# Substitutions in a minibinder against Biomphalaria dermatopontin-like protein

The target is a dermatopontin-like protein from Biomphalaria, or possibly one domain of it.

Target sequence: MPTAHVNIFLLGLALVHGYVNEFDRPFSFKCGENKIISHLSSVHDNRFEDRVFDIFCRSVSFTRNCAQSDYVNDFRKPINFVCPSKKFLTGIESYHKNEFEDRRFRFTCCTASESPGGCNTTSYLNEYDSEMTFSLPQGQGIRGLRSSFNRYYHDRRWRLTLCKL

Starting binder: NEAGMPPAARRAFRKSEIAKKLATIKVDLDEISDIDSEELKQMQARLAELRRQLEALLGSADDAAIAALQRQVQRLKDQVKQFILRHQ

Predicted starting complex, target first:
């Protein structure tokens, strides 16, 4: 246990990037030109019944034809989103509402491959109330996000659909 | 952070946090209102009572009463969470 967490004890990661939002506050994150989202982490706080997110991007050969979805969920309802037209995730926007203790999400997707390939869906990236950490394998991109809200925890678990670039 | 606030602002902040928790409890209870349970009816009645107590304190500087209400609301929140766990 400690040796794996000592490797995760990468002070550089904690020093390189902060969270994109404060608890209960909205955020809007988009990668820059020719980048896709390549890292997602999130921490839940029981006092706020909300999460903060940390998001990184990775360079790719190109991005084009970017489009943002409508909000993909009502509060407390599941998310089952797939980027259209074989596009890849490059942006996330979200806001929180205290009475629901939940967030609505919308996503920006861009073309980032001429010949996108096979896909697989991850296991749940987190348990309720626990930290989420995800790093994108080389040669892949995120095309889909699935999430469910749990009334007992006032929190969400996440799964991703990853596809070859 | 309430720690640096003047006393009146701190009281208003605490009352606002109580109101937020009561609103969430109402949403949680409404979503399970089809469960036929005496405990659920008692929690709904308790929620209504705690909302009335908050309203009675809106102009008050009674820190002890505000703190007591905050604890009672937290106990109801915990009760609702346990009820949900038992009926999920």
């Amino acid at each position: 246990m400690p040796t794996a967490h000592v490797n995760i004890f990468l002070l550089g990661l904690a020093l390189v990037h902060g969270y994109v939002n404060e608890f209960d506050r909205p955020f809007s994150f988009k990668c820059g030109e020719n980048k896709i989202i390549s890292h997602l982490s999130s921490v839940h706080d029981n006092r706020f019944e909300d999460r903060v997110f940390d998001i990184f991007c990775r360079s790719v050969s190109f991005t084009r034809n970017c489009a943002q979805s409508d909000y993909v969920n009502d509060f407390r309802k599941p998310i089952n989103f797939v980027c259209p037209s074989k596009k890849f995730l490059t942006g996330i926007e979200s806001y929180h509402k205290n009475e629901f203790e939940d967030r609505r999400f919308r996503f920006t997707c861009c073309t980032a491959s001429e010949s996108p390939g096979g896909c697989n869906t991850t296991s749940y990236l987190n348990e309720y109330d626990s930290e989420m950490t995800f790093s994108l394998p080389q040669g892949q991109g995120i095309r889909g996000l699935r999430s469910s809200f749990n009334r007992y925890y006032h929190d969400r678990r996440w799964r991703l659909t990853l596809c070859k670039l | 952070n309430e720690a640096g606030m003047p006393p009146a602002a701190r009281r208003a902040f605490r009352k606002s946090e109580i109101a937020k928790k009561l609103a969430t409890i109402k949403v949680d209870l409404d979503e399970i209102s089809d469960i036929d349970s005496e405990e659920l009816k008692q929690m709904q009645a308790r929620l209504a009572e705690l909302r009335r107590q908050l309203e009675a304190l809106l102009g008050s500087a009674d820190d002890a009463a505000i703190a007591a209400l905050q604890r009672q609301v937290q106990r109801l929140k915990d009760q609702v969470k346990q009820f949900i766990l038992r009926h999920q």

All structures and binding changes described here are computational predictions, not experimental observations.

## K81N

Q: What happens when the binder's K81, in helix 3, becomes asparagine?

A: Computed binding goes down. The long lysine side chain lies against target Y152, whereas the asparagine variant cannot be placed reliably. Losing that packing may matter, but the uncertain structure leaves the cause open. The starting design remains the running best.

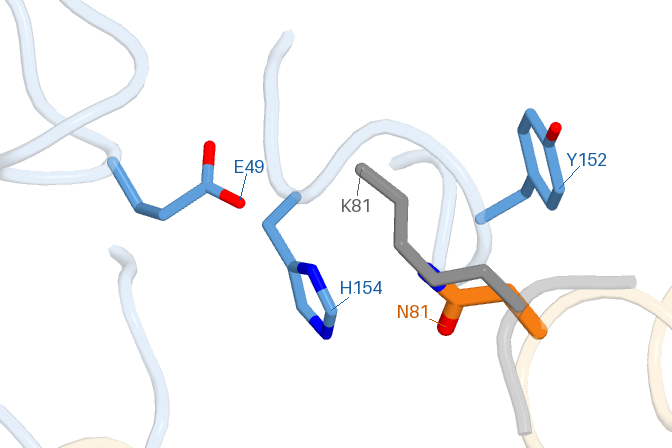
K81N near target E49, Y152 and H154, with the old side chain gray, the new one orange and target residues blue. The close-ups each come from a single predicted structure, whose polar contacts are dashed; the discussion ignores those that don't recur across predictions.

## S16Y

Q: How does tyrosine compare with serine at position 16, in helix 1?

A: It is superior by the score. Serine has no lasting partner, while tyrosine reaches far enough to hydrogen-bond with target D24 and N98. The binder also shifts: its E2 forms a salt bridge with target R47, and its F13 settles against target R47 and F48. The gain may reflect both effects, and S16Y is kept.

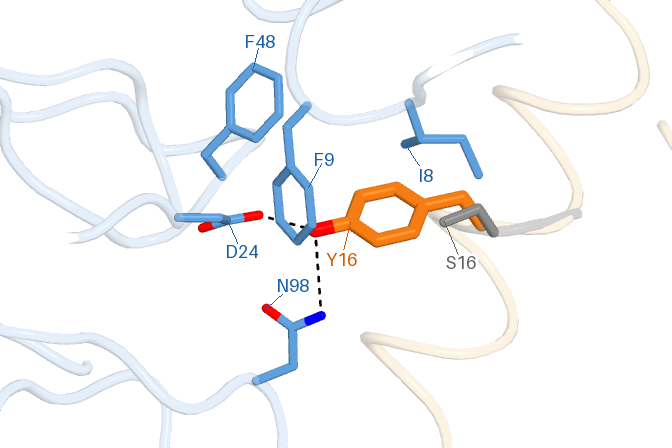
S16Y near target D24, F48 and N98, with the old binder overlaid on the new pose.

## T24S+E31Y

Q: What if we pair serine at 24 with tyrosine at 31, farther along helix 1?

A: Computed binding falls sharply, and neither is kept. Serine retains the hydrogen bond to target E101 but loses threonine's contacts with target H154 and the N98 backbone. Tyrosine leans on target R151, giving up glutamate's salt bridges to target R76 and R151. This variant alone cannot apportion the damage.

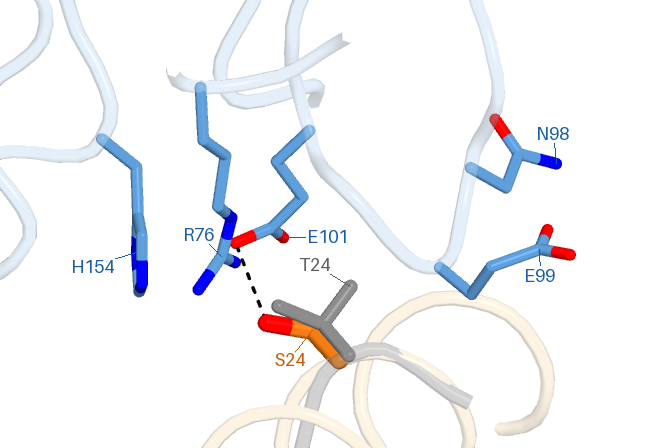
T24S beside target N98, E101 and H154.

## F13H+Y16E

Q: How do histidine at 13 and glutamate at 16 fare together?

A: They are expected to hurt, so the running best stands. Neither holds a steady contact. Phenylalanine's packing against target R47 and F48 disappears, as do tyrosine's hydrogen bonds to target D24 and N98 and the salt bridge from binder E2. Any of these losses could contribute.

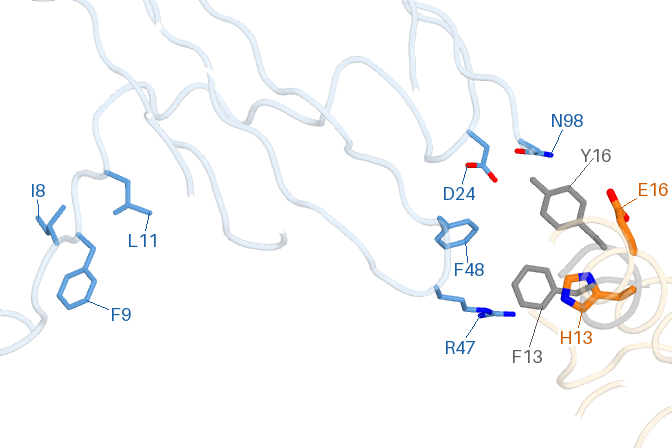
F13H+Y16E with target D24, R47, F48 and N98.

## T24S

Q: What does T24S do alone?

A: Computed binding is essentially unchanged, and the variant is set aside. Serine still rests against target E101, but here lacks threonine's hydrogen bonds to that residue and the target's N98 backbone. Those bonds appear dispensable, which casts suspicion on E31Y in the earlier pair.

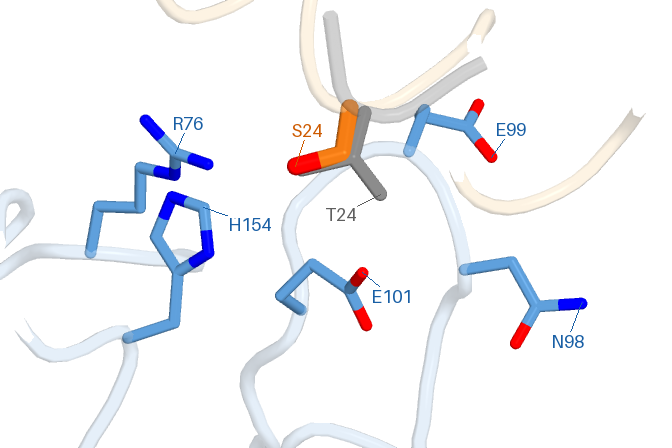
T24S near target N98, E99, E101 and H154.

## K21N+T24S

Q: And if T24S comes with K21N, about a helical turn away?

A: Computed binding goes up, and both enter the running best. Binder K21 has no regular partner, and asparagine only grazes target E101, against which serine also packs. Since T24S alone is neutral, K21N or the combination seems responsible, though the contacts do not show why.

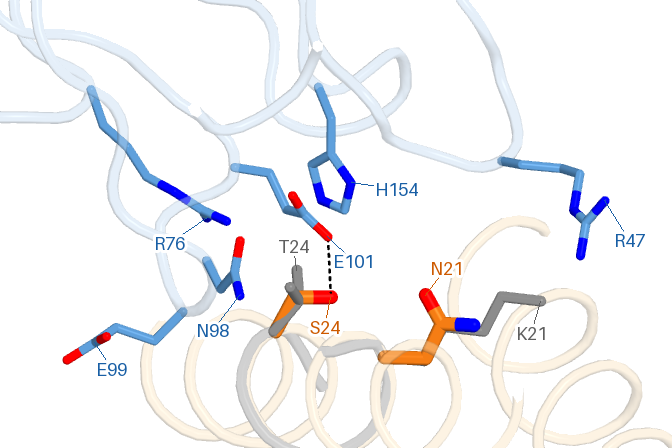
K21N+T24S with target R47, N98, E101 and H154.

## E17L

Q: What comes of exchanging glutamate for leucine at 17, in helix 1?

A: The substitution is expected to help and is carried forward. Glutamate forms a salt bridge with target R47; leucine instead packs against target F48. Covering an aromatic ring plausibly pays better here than an ion pair that must compete with water.

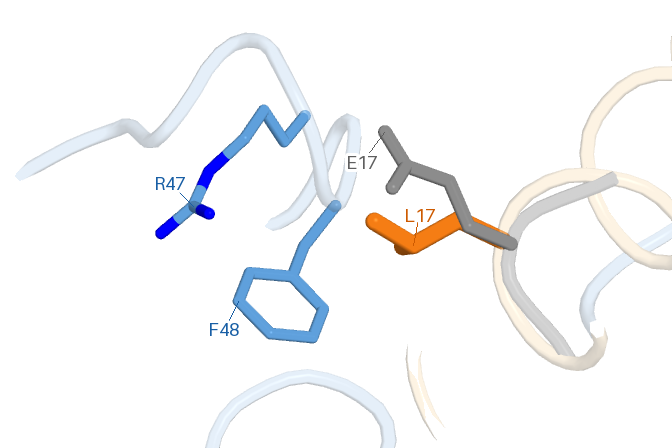
E17L beside target R47 and F48.

## E31Y

Q: How does E31Y fare by itself?

A: It is inferior by the score, so glutamate stays. Again, packing against target R151 replaces the salt bridges to target R76 and R151. Unlike position 17, this site seems to need its negative charge, probably because it faces a cluster of positive charge.

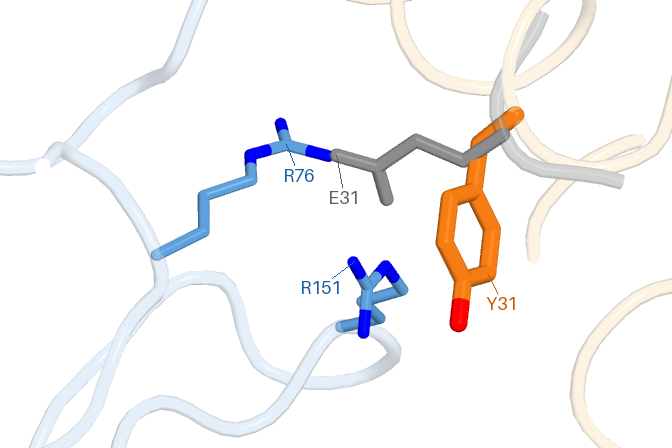
E31Y beside target R76 and R151.

## A12W

Q: Suppose the alanine at 12, in helix 1, grows into tryptophan?

A: The variant is about level with the running best and is not adopted. Alanine has no stable contact, whereas tryptophan lies against target M1, P2, T3 and V6 and hydrogen-bonds to the P2 backbone. This end of the target may be too flexible to reward the added contact.

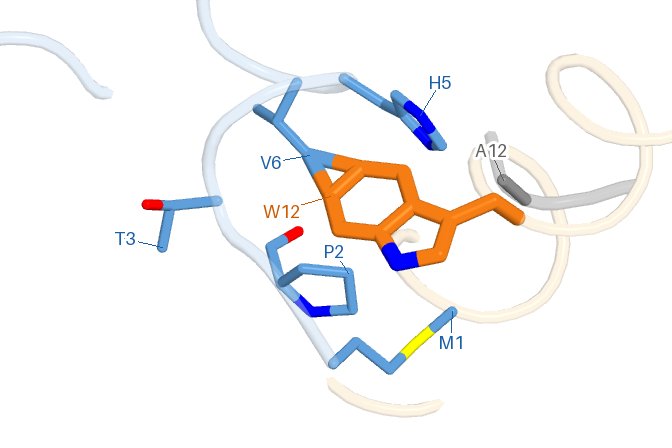
A12W with target M1, P2, T3 and V6.

## S24T

Q: What does returning threonine to position 24 do now?

A: It is expected neither to help nor to hurt, and serine stays. Threonine regains hydrogen bonds to target E101 and the N98 backbone, plus packing against target H154. Once more, these contacts seem to bring little net benefit.

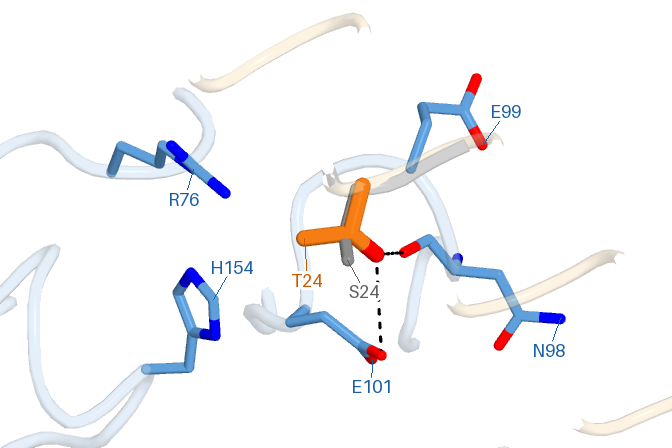
S24T near target N98, E101 and H154.

## Y16L

Q: What follows when leucine takes the place of tyrosine at 16?

A: Computed binding drops steeply, and tyrosine is retained. Leucine finds no lasting partner, and its side chain cannot hydrogen-bond to target D24 or N98. With serine also poorer here, the site appears to want both reach and a hydroxyl group.

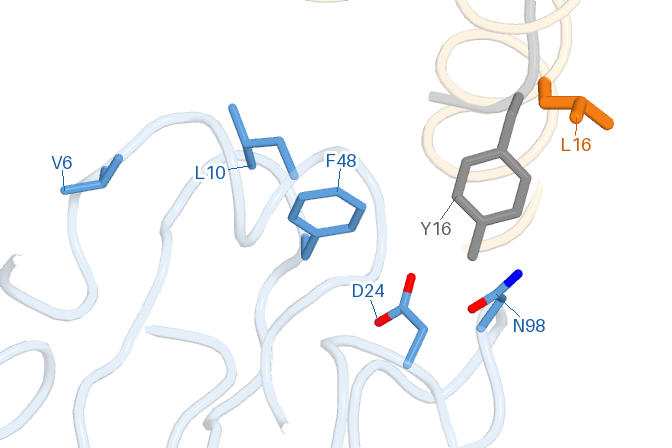
Y16L near target D24, F48 and N98.

## K81P

Q: Back in helix 3, what about proline at 81?

A: It is expected to hurt, so lysine stays. Proline still touches target Y152, but the salt bridge that lysine makes with target E49 in this model is gone. Proline also lacks the backbone NH used in helical hydrogen bonding and may strain the helix. New contacts from binder K77 and Q82 apparently do not compensate.

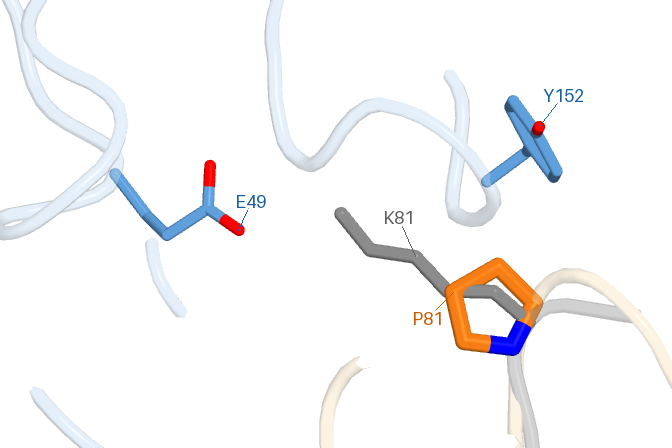
K81P beside target E49 and Y152.

## M5F

Q: What is the effect of phenylalanine at 5, in the loop before helix 1?

A: Computed binding holds about steady, and methionine remains. Phenylalanine meets target L11 where methionine has no consistent contact, but binder L17 comes away from target F48. The gain and loss may cancel.

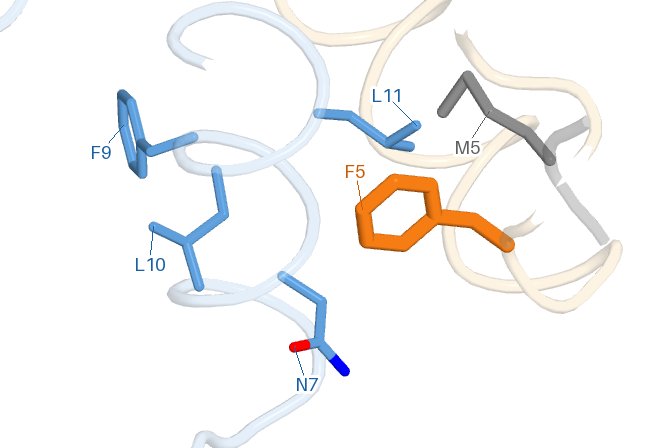
M5F near target F9, L10 and L11.

## S24T+E31L

Q: Where does threonine at 24 with leucine at 31 leave the design?

A: Far inferior by the score, so both are dropped. Threonine recovers its hydrogen bonds, but leucine merely brushes target R76 and cannot replace glutamate's salt bridges. Because S24T alone is neutral on this same running best, the lost charge is the likely cause.

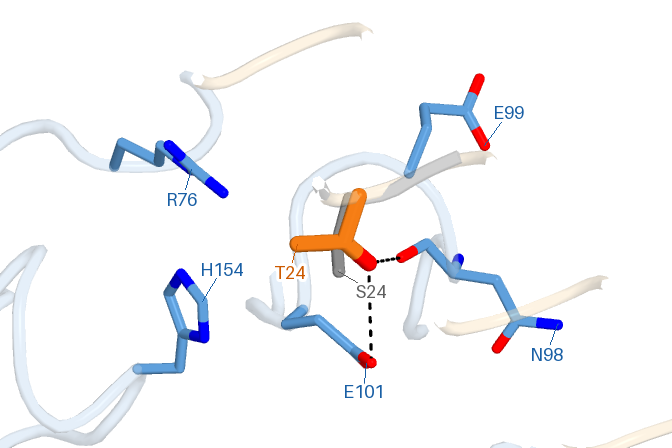
S24T with target R76, N98 and E101.

## F13L+I32F

Q: What if helix 1 takes leucine at 13 and phenylalanine at 32?

A: Computed binding rises, and both join the running best. Leucine keeps position 13's contact with target F48 while letting go of target F9, and binder Y16 now also lies against that F48 ring. At 32, phenylalanine packs against target R151, which isoleucine scarcely reaches. An aromatic face suits arginine's flat charged group, but neither substitution can be credited separately.

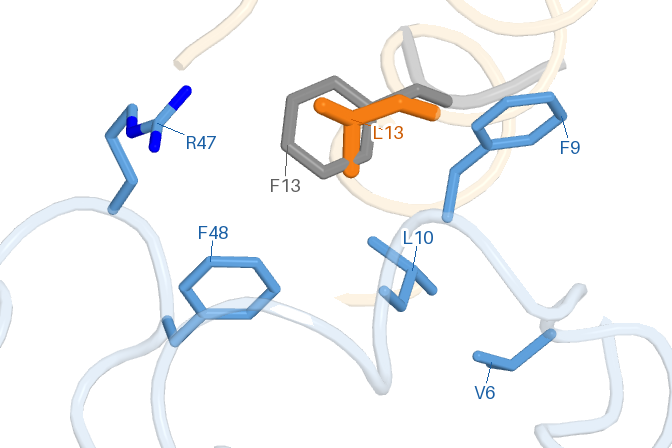
F13L near target F9, R47 and F48.

## L17E+S24T

Q: What happens if positions 17 and 24 revert to their starting residues?

A: The pair is expected to hurt greatly and is discarded. Threonine's hydrogen bonds return, as does glutamate's salt bridge to target R47, yet binder positions 13 and 17 both lose target F48. Given the earlier neutrality of S24T, uncovering that ring probably explains much of the decline.

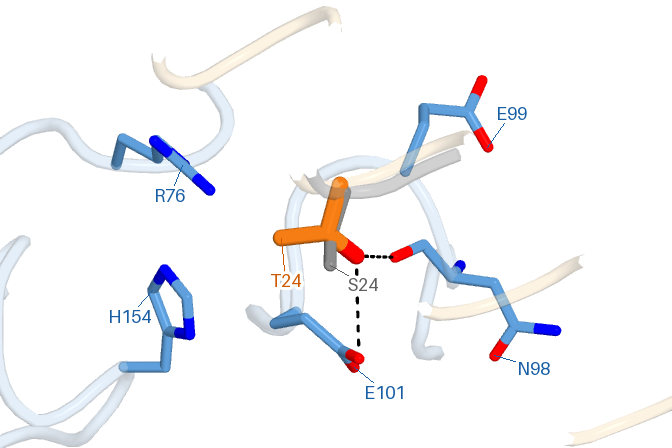
S24T beside target N98, E99, E101 and H154.

## Y16K+S24V

Q: How do lysine at 16 and valine at 24 compare with the running best?

A: Computed binding goes far down, and neither is retained. Valine packs against target E99, E101 and H154, but lysine keeps none of tyrosine's contacts with target D24, N98 and F48. Y16L suggests that losing tyrosine could be enough, although valine's share is unknown.

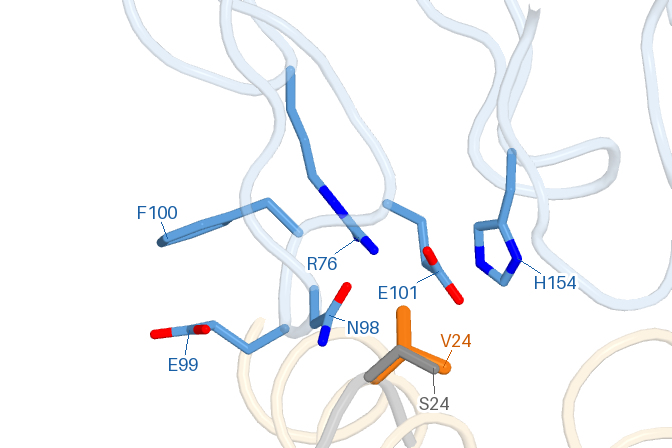
S24V near target E99, E101 and H154.

## S24E

Q: What does glutamate do in place of serine at 24?

A: It is inferior by the score, so serine stays. Glutamate keeps the packing against target E101 and adds a hydrogen bond to target H154, but brings negative charge close to target E49 and E101. Repulsion probably outweighs the new bond.

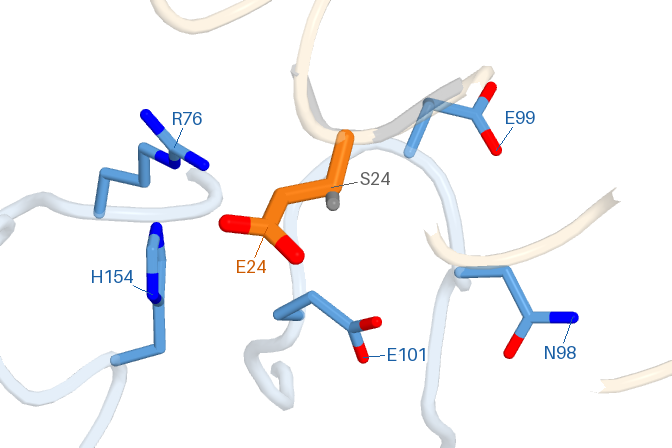
S24E with target R76, E101 and H154.

## F13L+S16Y+E17L+K21N+T24S+I32F

These substitutions together give the overall best design, whose computed binding is far above that of the start.

Final binder: NEAGMPPAARRALRKYLIAKNLASIKVDLDEFSDIDSEELKQMQARLAELRRQLEALLGSADDAAIAALQRQVQRLKDQVKQFILRHQ

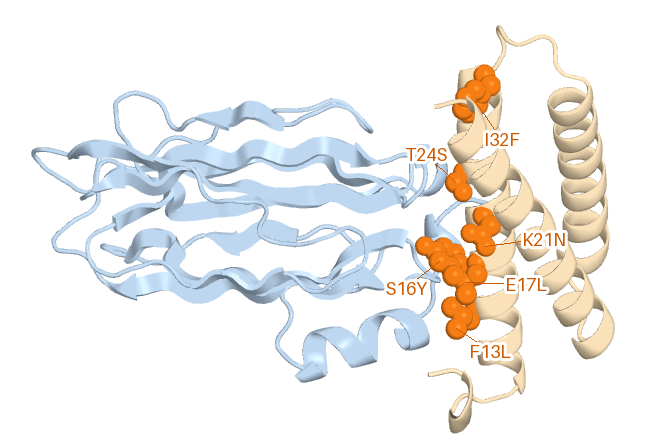
The final complex, with the target pale blue, the binder pale orange and side chains that differ from the start as orange spheres.

What does this target want from a binder? The predictions favor an interface carried mainly by helix 1. Tyrosine at 16 hydrogen-bonds to target D24 and N98, while nonpolar side chains at 13 and 17 cover target F48. Glutamate at 31 pairs with target R76 and R151, with binder D28 and F32 contacting those arginines alongside it. Position 24 does well with a small, uncharged serine or threonine.

In the model, binder K20 also pairs with target D24 and E101, and binder V27 rests on target E99 and F100. From helix 3, K77 meets target E49, and K81, I84 and L85 line target R151 and Y152. Of these supporting positions only 81 is varied, and there lysine is preferred to asparagine or proline.

The predictions argue against replacing the tyrosine at 16, removing the charge at 31, or putting glutamate at 17 or 24. They show no clear reward for bulky side chains at 5 or 12 that reach toward the target's N-terminal stretch.